User: The target is nitrogen fixation nifHD region GlnB-like protein 2 from Methanobacterium ivanovii.

Target sequence: MKEIIAIIRPNKINRTKEVLDALGFSSMTANAVFGRGRQKAIVGEVTFAIQNKDLREEEGSMRYIPKRMISLVVPDEDASLVVESIMKVNKTGQIGDGKIFVCPIEDAVRVRTKESGEDAIL

Starting antibody Fv, numbered sequentially along each chain: VH: QVQLQQWGAGLLKPSETLSLTCAVYGGSFSGYFWSWIRQPPGKGLEWIGEINHGGSTNYNPSLKSRVTMSVDTSKNQFSLKVSSVTAADTAVYFCARSPRKHALYFVWGKGTTVTVSS VL: QSVLTQPPSASGTPGQRVSISCSGSSSNIGKSPVWWYQQLPGTAPKLLIFINDLRPSGVPDRFSGSKSGTSASLAISGLRSEDEADYYCAAFDKSLDEDVFGTGTKVTVL

This is the structural model for those sequences.
């Protein structure tokens, strides 16, 4: 089993969830997070008077930028399909497309039934 | 990687029972939906039905009275039976795997030609 | 009866763009994702487009899909002789509780 952790743009979260749900992976956790990376924060897109008069883009600084984190556990044989699907939805070719971590999961146990392994994540 | 191998009798007479089996290699059997789809000569694809590993089925209403699907989880196999065949049942029969019951078939068997002749 | 309707044929010369329509209803394409399958002569169908517009690994980017309302479209740009095949749309119909296939379109490369 693999845990797939995707840190992606907030405006891509709904399409990503839709794609994962259509693939049969509707059991996921999603959180709002802030990511620090090479993407620069730009204030001008959201500010009316501030952008034109009182704000400047700060060059060379790294800032925390809003992101969404999705986590799901899948069988090993599905991990590459899930990763590829998340990539296809989120890829723009620009800095800030995000990252996907693929983490091995030793075991899973369903609390209600004591099912373990892949049966627990179905 | 994941492969579906299918087999069964390819030549039948009217009123006989068609019986086909599909086996799963290199992949998981649990957590998927298993389908049979047929294609009469020179015609389009027709969904016959689906079954999950627990034996729950959903059949095409036009075929439901003659169709039975089953699973053998110990062998990673699923089967199709079509009773009382006629010439209209002549087709290539495909097995396929889907992660959900939503017509999404990433993996297909190679097909089994079934001919019903008098 | 076919629930998803496609033109029976489409044709083009090498390098041209060919589009294939798929007409459905609110109970299938209107509420469910659309898949596209390519079937080369004498072979099993192969998934070409999933979830309206996504390509599996190994499918060239000259294949593209789209969906609008109760209709979907497959486009083949830069048409090649190996694209001569039958093409089927598919979707789940929520009213029928069934998988439904389109009528199929034979693409001929002239």
């Amino acid at each position: 089993m693999k845990e797939i952790i995707a840190i992606i743009r907030p405006n891509k979260i709904n399409r990503t969830k839709e794609v994962l749900d259509a693939l049969g992976f509707s059991s996921m956790t999603a959180n709002a997070v802030f990511g620090r990376g090479r993407q620069k924060a730009i204030v001008g897109e959201v500010t009316f008077a501030i952008q034109n008069k009182d704000l400047r883009e700060e060059e060379g600084s790294m800032r925390y930028i809003p992101k969404r984190m999705i986590s799901l556990v899948v069988p090993d044989e599905d991990a590459s399909l899930v990763v590829e699907s998340i990539m296809k939805v989120n890829k723009t070719g620009q800095i800030g497309d995000g990252k996907i971590f693929v983490c091995p999961i030793e075991d899973a146990v369903r609390v209600r039934t004591k099912e373990s392994g892949e049966d627990a994540i179905l | 990687q994941v492969q579906l191998q299918q087999w069964g009798a390819g030549l039948l007479k009217p009123s006989e029972t068609l019986s086909l089996t599909c086996a799963v290699y290199g992949g998981s059997f649990s957590g998927y939906f298993w389908s049979w789809i047929r294609q009469p000569p020179g015609k389009g694809l027709e969904w016959i039905g689906e079954i999950n590993h627990g034996g729950s089925t959903n059949y095409n209403p036009s075929l439901k009275s003659r169709v039975t699907m089953s699973v053998d989880t110990s062998k990673n196999q699923f089967s199709l039976k079509v009773s009382s065949v006629t010439a209209a049942d002549t087709a290539v029969y495909f097995c396929a795997r889907s992660p959900r019951k939503h017509a999404l078939y990433f993996v297909w068997g190679k097909g089994t030609t079934v001919t019903v002749s008098s | 009866q076919s629930v998803l309707t496609q033109p029976p044929s489409a044709s083009g010369t090498p390098g041209q763009r060919v589009s294939i329509s798929c007409s459905g209803s609110s109970s299938n394409i209107g509420k469910s994702p659309v898949w596209w399958y390519q079937q080369l002569p004498g072979t099993a169908p192969k998934l070409l487009i999933f979830i309206n517009d996504l390509r599996p690994s190994g499918v060239p980017d000259r294949f593209s899909g789209s969906k609008s309302g109760t209709s979907a479209s497959l486009a083949i740009s830069g048409l090649r002789s190996e694209d001569e095949a039958d093409y089927y749309c598919a979707a789940f119909d929520k009213s029928l509780d069934e998988d439904v296939f389109g009528t199929g379109t034979k693409v001929t490369v002239l």

Reply: All structures here are predicted, and the binding outcomes are computed from their interfaces rather than measured.

User: What does heavy-chain p.Pro99Leu do?

Reply: It is predicted to strengthen binding and becomes the current lead. In CDR-H3, proline only grazes target Leu23, whereas leucine rests against both Leu23 and Phe25. The longer nonpolar side chain probably covers this hydrophobic patch better.

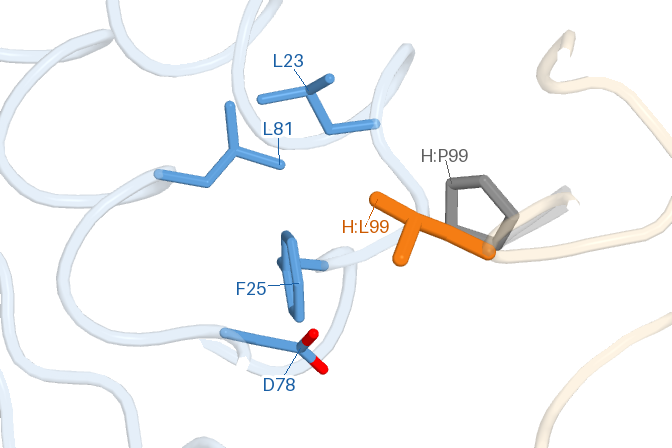
Heavy-chain p.Pro99Leu, old side chain gray and new orange, with target Leu23, Phe25, Asp78 and Leu81 in blue. Each close-up shows one of several predicted models, with close polar atoms joined by dashes; the text counts only contacts that most of the models share.

User: And heavy-chain p.Gly31Tyr?

Reply: Predicted binding is about the same, so the current lead stays. Glycine has no stable contact, while tyrosine reaches from CDR-H1 to target Phe25, Pro75, Ile121 and Leu122. Neighbouring residues lose hydrogen bonds to target Glu77, possibly cancelling the gain.

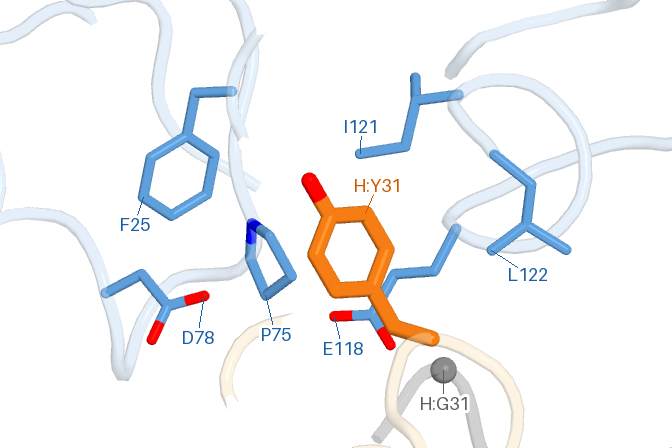
Heavy-chain p.Gly31Tyr with target Phe25, Pro75, Ile121 and Leu122.

User: What about heavy-chain p.Phe106Met?

Reply: This design roughly ties in silico and is dropped. Methionine keeps phenylalanine's contact with target Leu81 but loses Leu23. Heavy-chain Ala103, also in CDR-H3, picks up that leucine and may compensate.

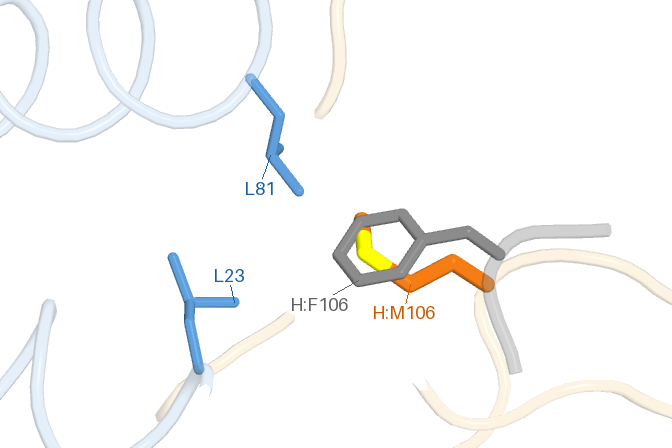
Heavy-chain p.Phe106Met with target Leu23 and Leu81.

User: How do heavy-chain p.Tyr32Arg and p.Phe106Val fare with light-chain p.Pro33Thr?

Reply: Together they underperform the current lead in silico. Arg32 trades tyrosine's hydrogen bonds for salt bridges to target Glu77 and Asp78, but the shorter Val106 loses target Leu23 and Leu81. Thr33, like proline, only brushes target Ala22. Lost hydrophobic contact may outweigh the charge pairing, though no replacement is isolated.

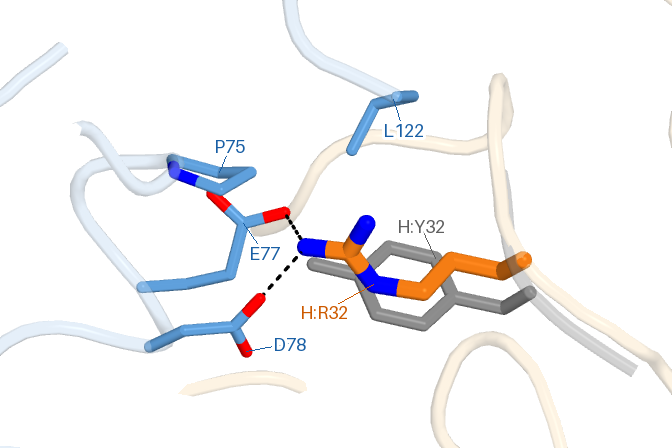
Heavy-chain p.Tyr32Arg with target Pro75, Glu77 and Asp78.

User: What about heavy-chain p.Gly31Tyr, p.Arg100Ala and p.Ala103Val with light-chain p.Ile51Val?

Reply: This design is predicted to strengthen binding greatly and becomes the current lead. Tyr31 adds contact with target Pro75, Glu118, Ile121 and Leu122. Val103 meets target Leu23, where alanine only skimmed Ala22, while Ala100 largely gives up arginine's contact with target Leu23 and Gly24. In CDR-L2, Val51 retains target Val19, Ala22 and Leu23. Compact nonpolar residues may fit this patch better, but the credit belongs to the combination.

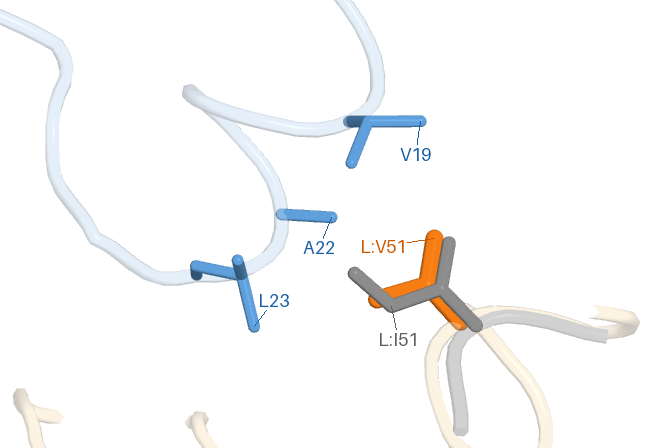
Light-chain p.Ile51Val with target Val19, Ala22 and Leu23.

User: And heavy-chain p.Ser28Tyr and p.Tyr31Asn with light-chain p.Pro33Met?

Reply: These are predicted to weaken binding and are set aside. Tyr28 lies against target Glu118 without serine's hydrogen bond to it, Asn31 keeps only target Leu122, and position 33 shifts from target Ala22 to Glu18. Losing the broad ring at 31 plausibly contributes.

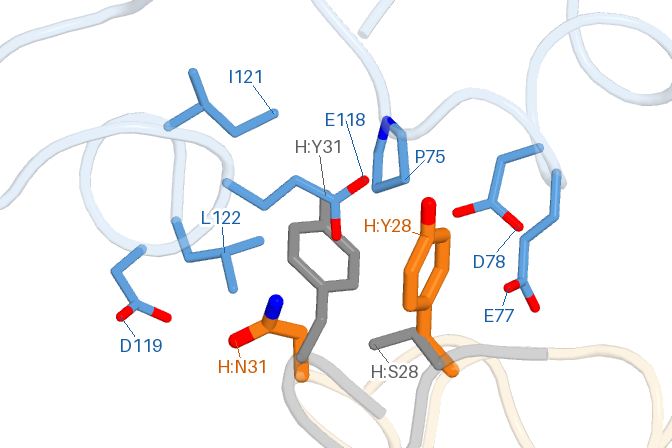
Heavy-chain p.Tyr31Asn and p.Ser28Tyr with target Pro75, Glu77, Glu118 and Leu122.

User: What does heavy-chain p.Ser30Thr do?

Reply: It leaves predicted binding essentially unchanged, and serine stays. Neither side chain steadily contacts the target from this CDR-H1 position, so the extra methyl group probably has little to offer.

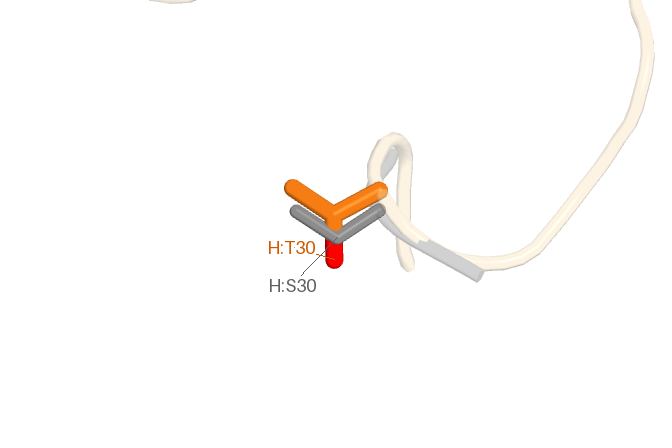
Heavy-chain p.Ser30Thr, with no target residue close enough to draw.

User: How about heavy-chain p.Leu99His?

Reply: In silico, it underperforms the current lead. Histidine keeps target Phe25 and gains a hydrogen bond to Asp78, but loses Leu23, as do heavy-chain Val103 and Phe106. A polar ring seems a poor substitute for leucine on this hydrophobic surface.

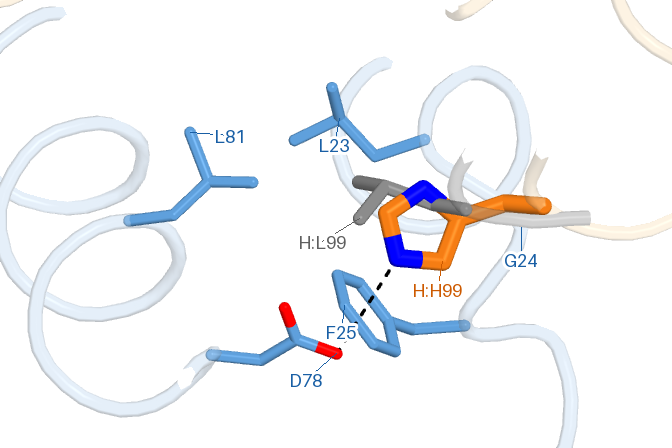
Heavy-chain p.Leu99His with target Leu23, Phe25 and Asp78.

User: And heavy-chain p.Tyr32His and p.Leu104Met with light-chain p.Phe92Gly?

Reply: The design slightly outperforms the current lead in silico and takes its place. His32 preserves tyrosine's contacts with target Glu77 and Asp78, including the Asp78 hydrogen bond, and adds Pro75. Positions 104 and 92 have no stable target contact before or after. The smaller ring may suit this acidic spot, but indirect effects from the other replacements remain possible.

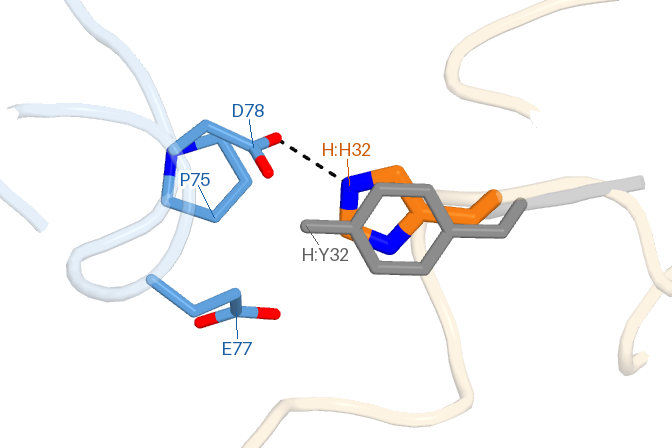
Heavy-chain p.Tyr32His with target Pro75, Glu77 and Asp78.

User: What about heavy-chain p.Gly27Asn and p.Leu99Lys with light-chain p.Pro33Met and p.Asp53Tyr?

Reply: The combination is predicted to weaken binding and is dropped. Lys99 forms a salt bridge with target Asp78 but abandons Leu23 and Leu81. Tyr53 exchanges a salt bridge to target Arg15 for a hydrogen bond and packing. Asn27 gains a hydrogen bond to target Glu77, and Met33 adds target Glu18. The losses at 99 and 53 are plausible causes, though they cannot be separated here.

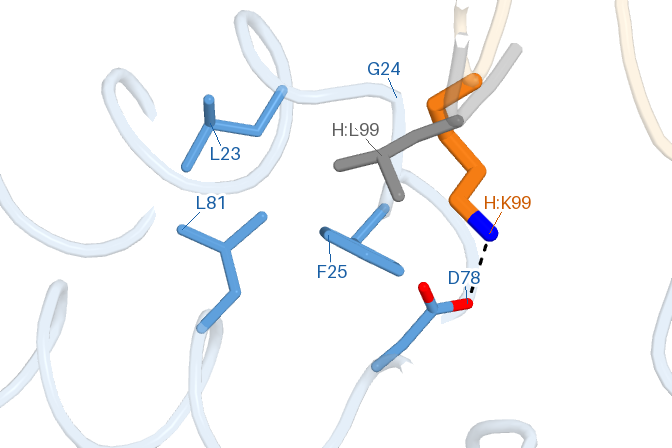
Heavy-chain p.Leu99Lys with target Leu23, Phe25, Asp78 and Leu81.

User: What does light-chain p.Asp99Asn do?

Reply: It is predicted to strengthen binding and joins the current lead. This CDR-L3 position has no steady target contact with either residue, so direct contacts do not explain the result. Removing the charge may act indirectly: heavy-chain Tyr105 now meets target Leu23, although other contacts disappear.

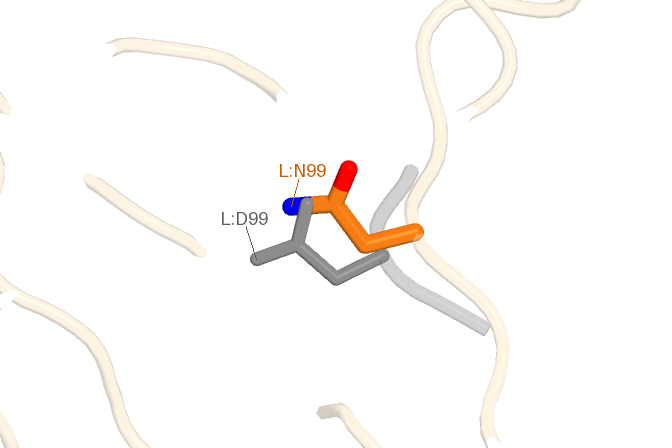
Light-chain p.Asp99Asn, with no target residue close enough to draw.

User: And light-chain p.Pro33Ala?

Reply: Computed binding holds level, so proline stays. Alanine loosens this CDR-L1 position's contact with target Ala22, suggesting that the contact contributes little.

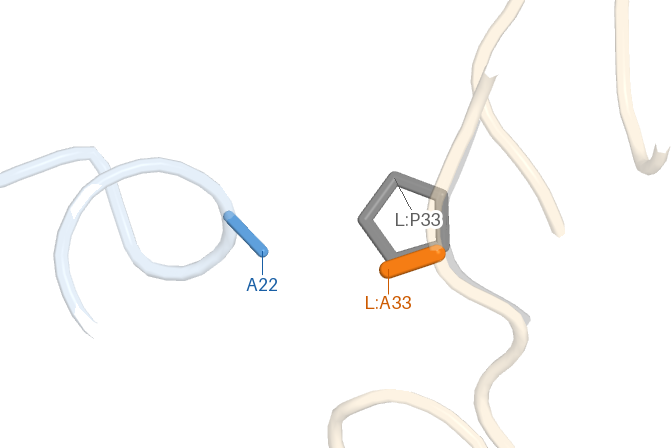
Light-chain p.Pro33Ala with target Ala22.

User: How does heavy-chain p.Gly27Asn fare alone?

Reply: It roughly matches the current lead in silico and is not kept. Asparagine hydrogen-bonds to target Glu77, which glycine hardly reaches, but heavy-chain Ser28 loses a hydrogen bond to that residue. This looks like an even trade.

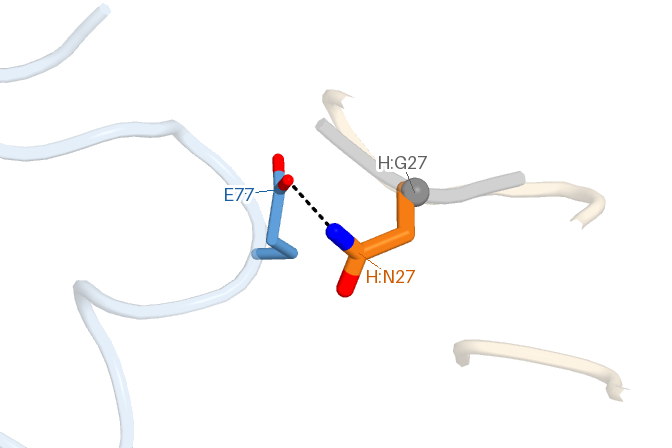
Heavy-chain p.Gly27Asn with target Glu77.

User: What about heavy-chain p.Ser30Ile?

Reply: Predicted binding scarcely moves, and the current lead stands. Like serine, isoleucine only skims target Asp119 and Leu122, probably leaving its hydrophobic bulk unused.

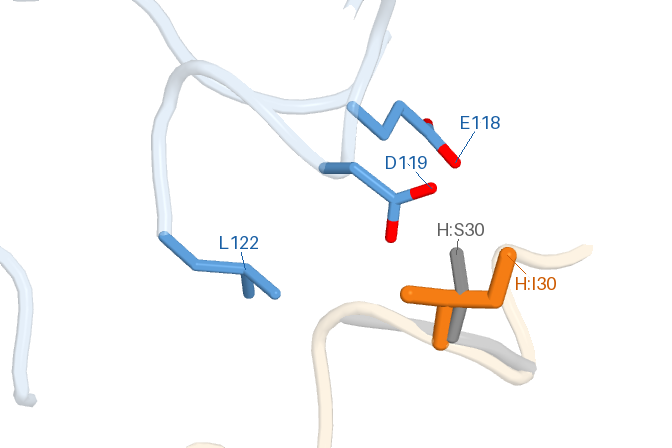
Heavy-chain p.Ser30Ile with target Glu118, Asp119 and Leu122.

User: And heavy-chain p.Tyr105Pro?

Reply: This replacement is predicted to weaken binding, so tyrosine stays. Its ring lies against target Leu23 and Leu81, and proline holds neither. That lost coverage probably matters, and proline may also distort CDR-H3.

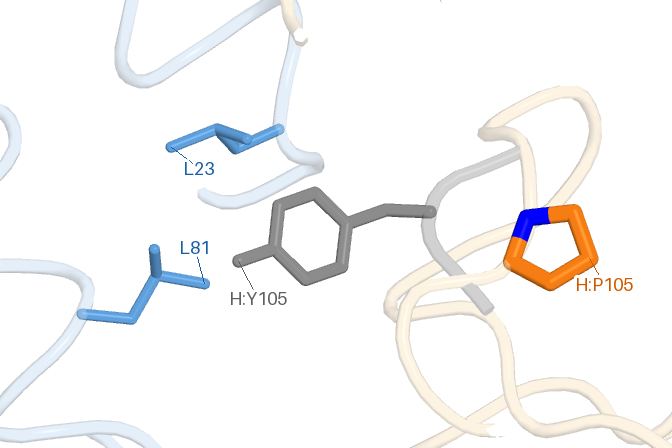
Heavy-chain p.Tyr105Pro with target Leu23 and Leu81.

User: What does heavy-chain p.Tyr31Ser do?

Reply: It underperforms slightly in silico and is dropped. Serine keeps target Pro75 and hydrogen-bonds to Glu118, but loses Ile121 and Leu122. The ring's reach to the target's hydrophobic tail seems modestly useful in this background.

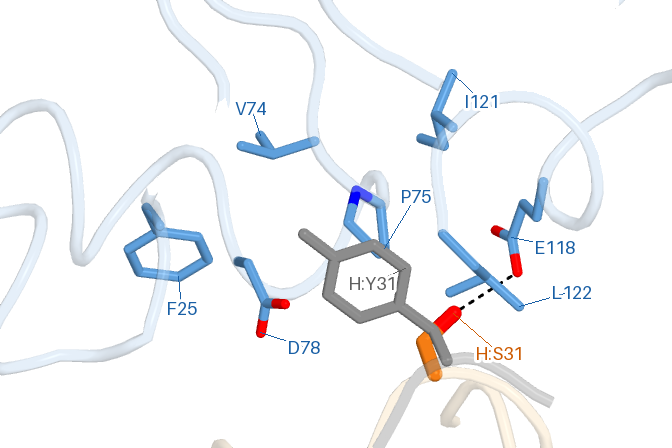
Heavy-chain p.Tyr31Ser with target Pro75, Glu118, Ile121 and Leu122.

User: How about heavy-chain p.Gly27Glu, p.Ser28Lys and p.His32Lys?

Reply: Against the current lead, they underperform in silico. Glu27 brings negative charge near target Glu77 and Asp78, while Lys28 loses serine's hydrogen bonds to target Glu77 and Glu118. Lys32 replaces histidine's contacts with salt bridges to target Glu77 and Asp78, perhaps too little to offset the repulsion and lost bonds.

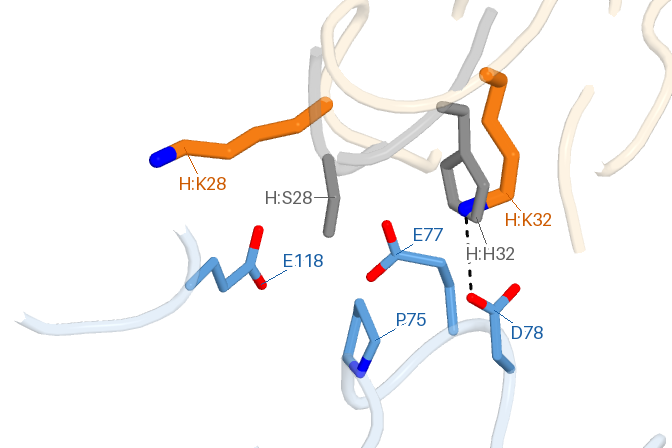
Heavy-chain p.Ser28Lys and p.His32Lys with target Glu77, Asp78 and Glu118.

User: Which design is best overall?

Reply: The one that adds light-chain p.Asp99Asn, which far outperforms the start in silico: VH: QVQLQQWGAGLLKPSETLSLTCAVYGGSFSYHFWSWIRQPPGKGLEWIGEINHGGSTNYNPSLKSRVTMSVDTSKNQFSLKVSSVTAADTAVYFCARSLAKHVMYFVWGKGTTVTVSS VL: QSVLTQPPSASGTPGQRVSISCSGSSSNIGKSPVWWYQQLPGTAPKLLIFVNDLRPSGVPDRFSGSKSGTSASLAISGLRSEDEADYYCAAGDKSLDENVFGTGTKVTVL

It carries heavy-chain p.Gly31Tyr, p.Tyr32His, p.Pro99Leu, p.Arg100Ala, p.Ala103Val and p.Leu104Met, plus light-chain p.Ile51Val, p.Phe92Gly and p.Asp99Asn. Its interface is predicted with confidence.

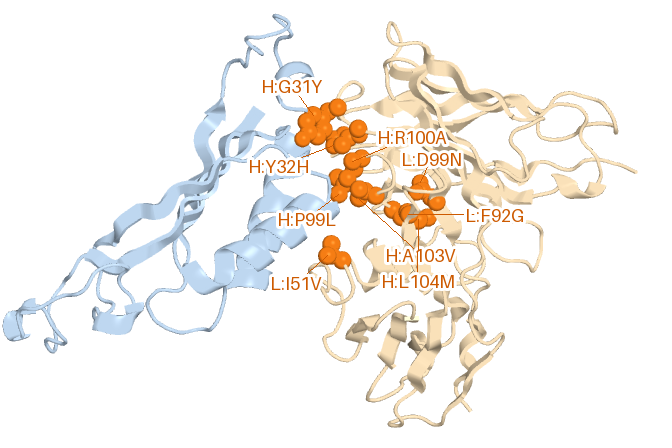
The final complex, target pale blue and binder pale orange, with side chains that differ from the start as orange spheres.

User: What does this target want from a binder?

Reply: The predictions favor hydrophobic coverage of target Leu23 and nearby Val19, Ala22 and Leu81. Aliphatic and aromatic side chains supply it: heavy-chain Leu99, Val103 and Tyr105, with light-chain Trp35, Phe50 and Val51. Heavy-chain Tyr31 adds a modest, context-dependent benefit at the target's tail.

Around that patch, the favored design offers polar partners. Heavy-chain Ser28 and His32 hydrogen-bond to target Glu77 and Asp78 respectively, heavy-chain Arg97 pairs with both charges, and light-chain Asp53 pairs with target Arg15. Away from direct contact, asparagine is preferred over aspartate at light-chain 99.

The predictions argue against polar residues at heavy-chain 99 and proline at heavy-chain 105. Less certainly, because the replacements come in groups, they disfavor acidic residues near target Glu77 and Asp78, and salt bridges gained at the cost of hydrophobic contact.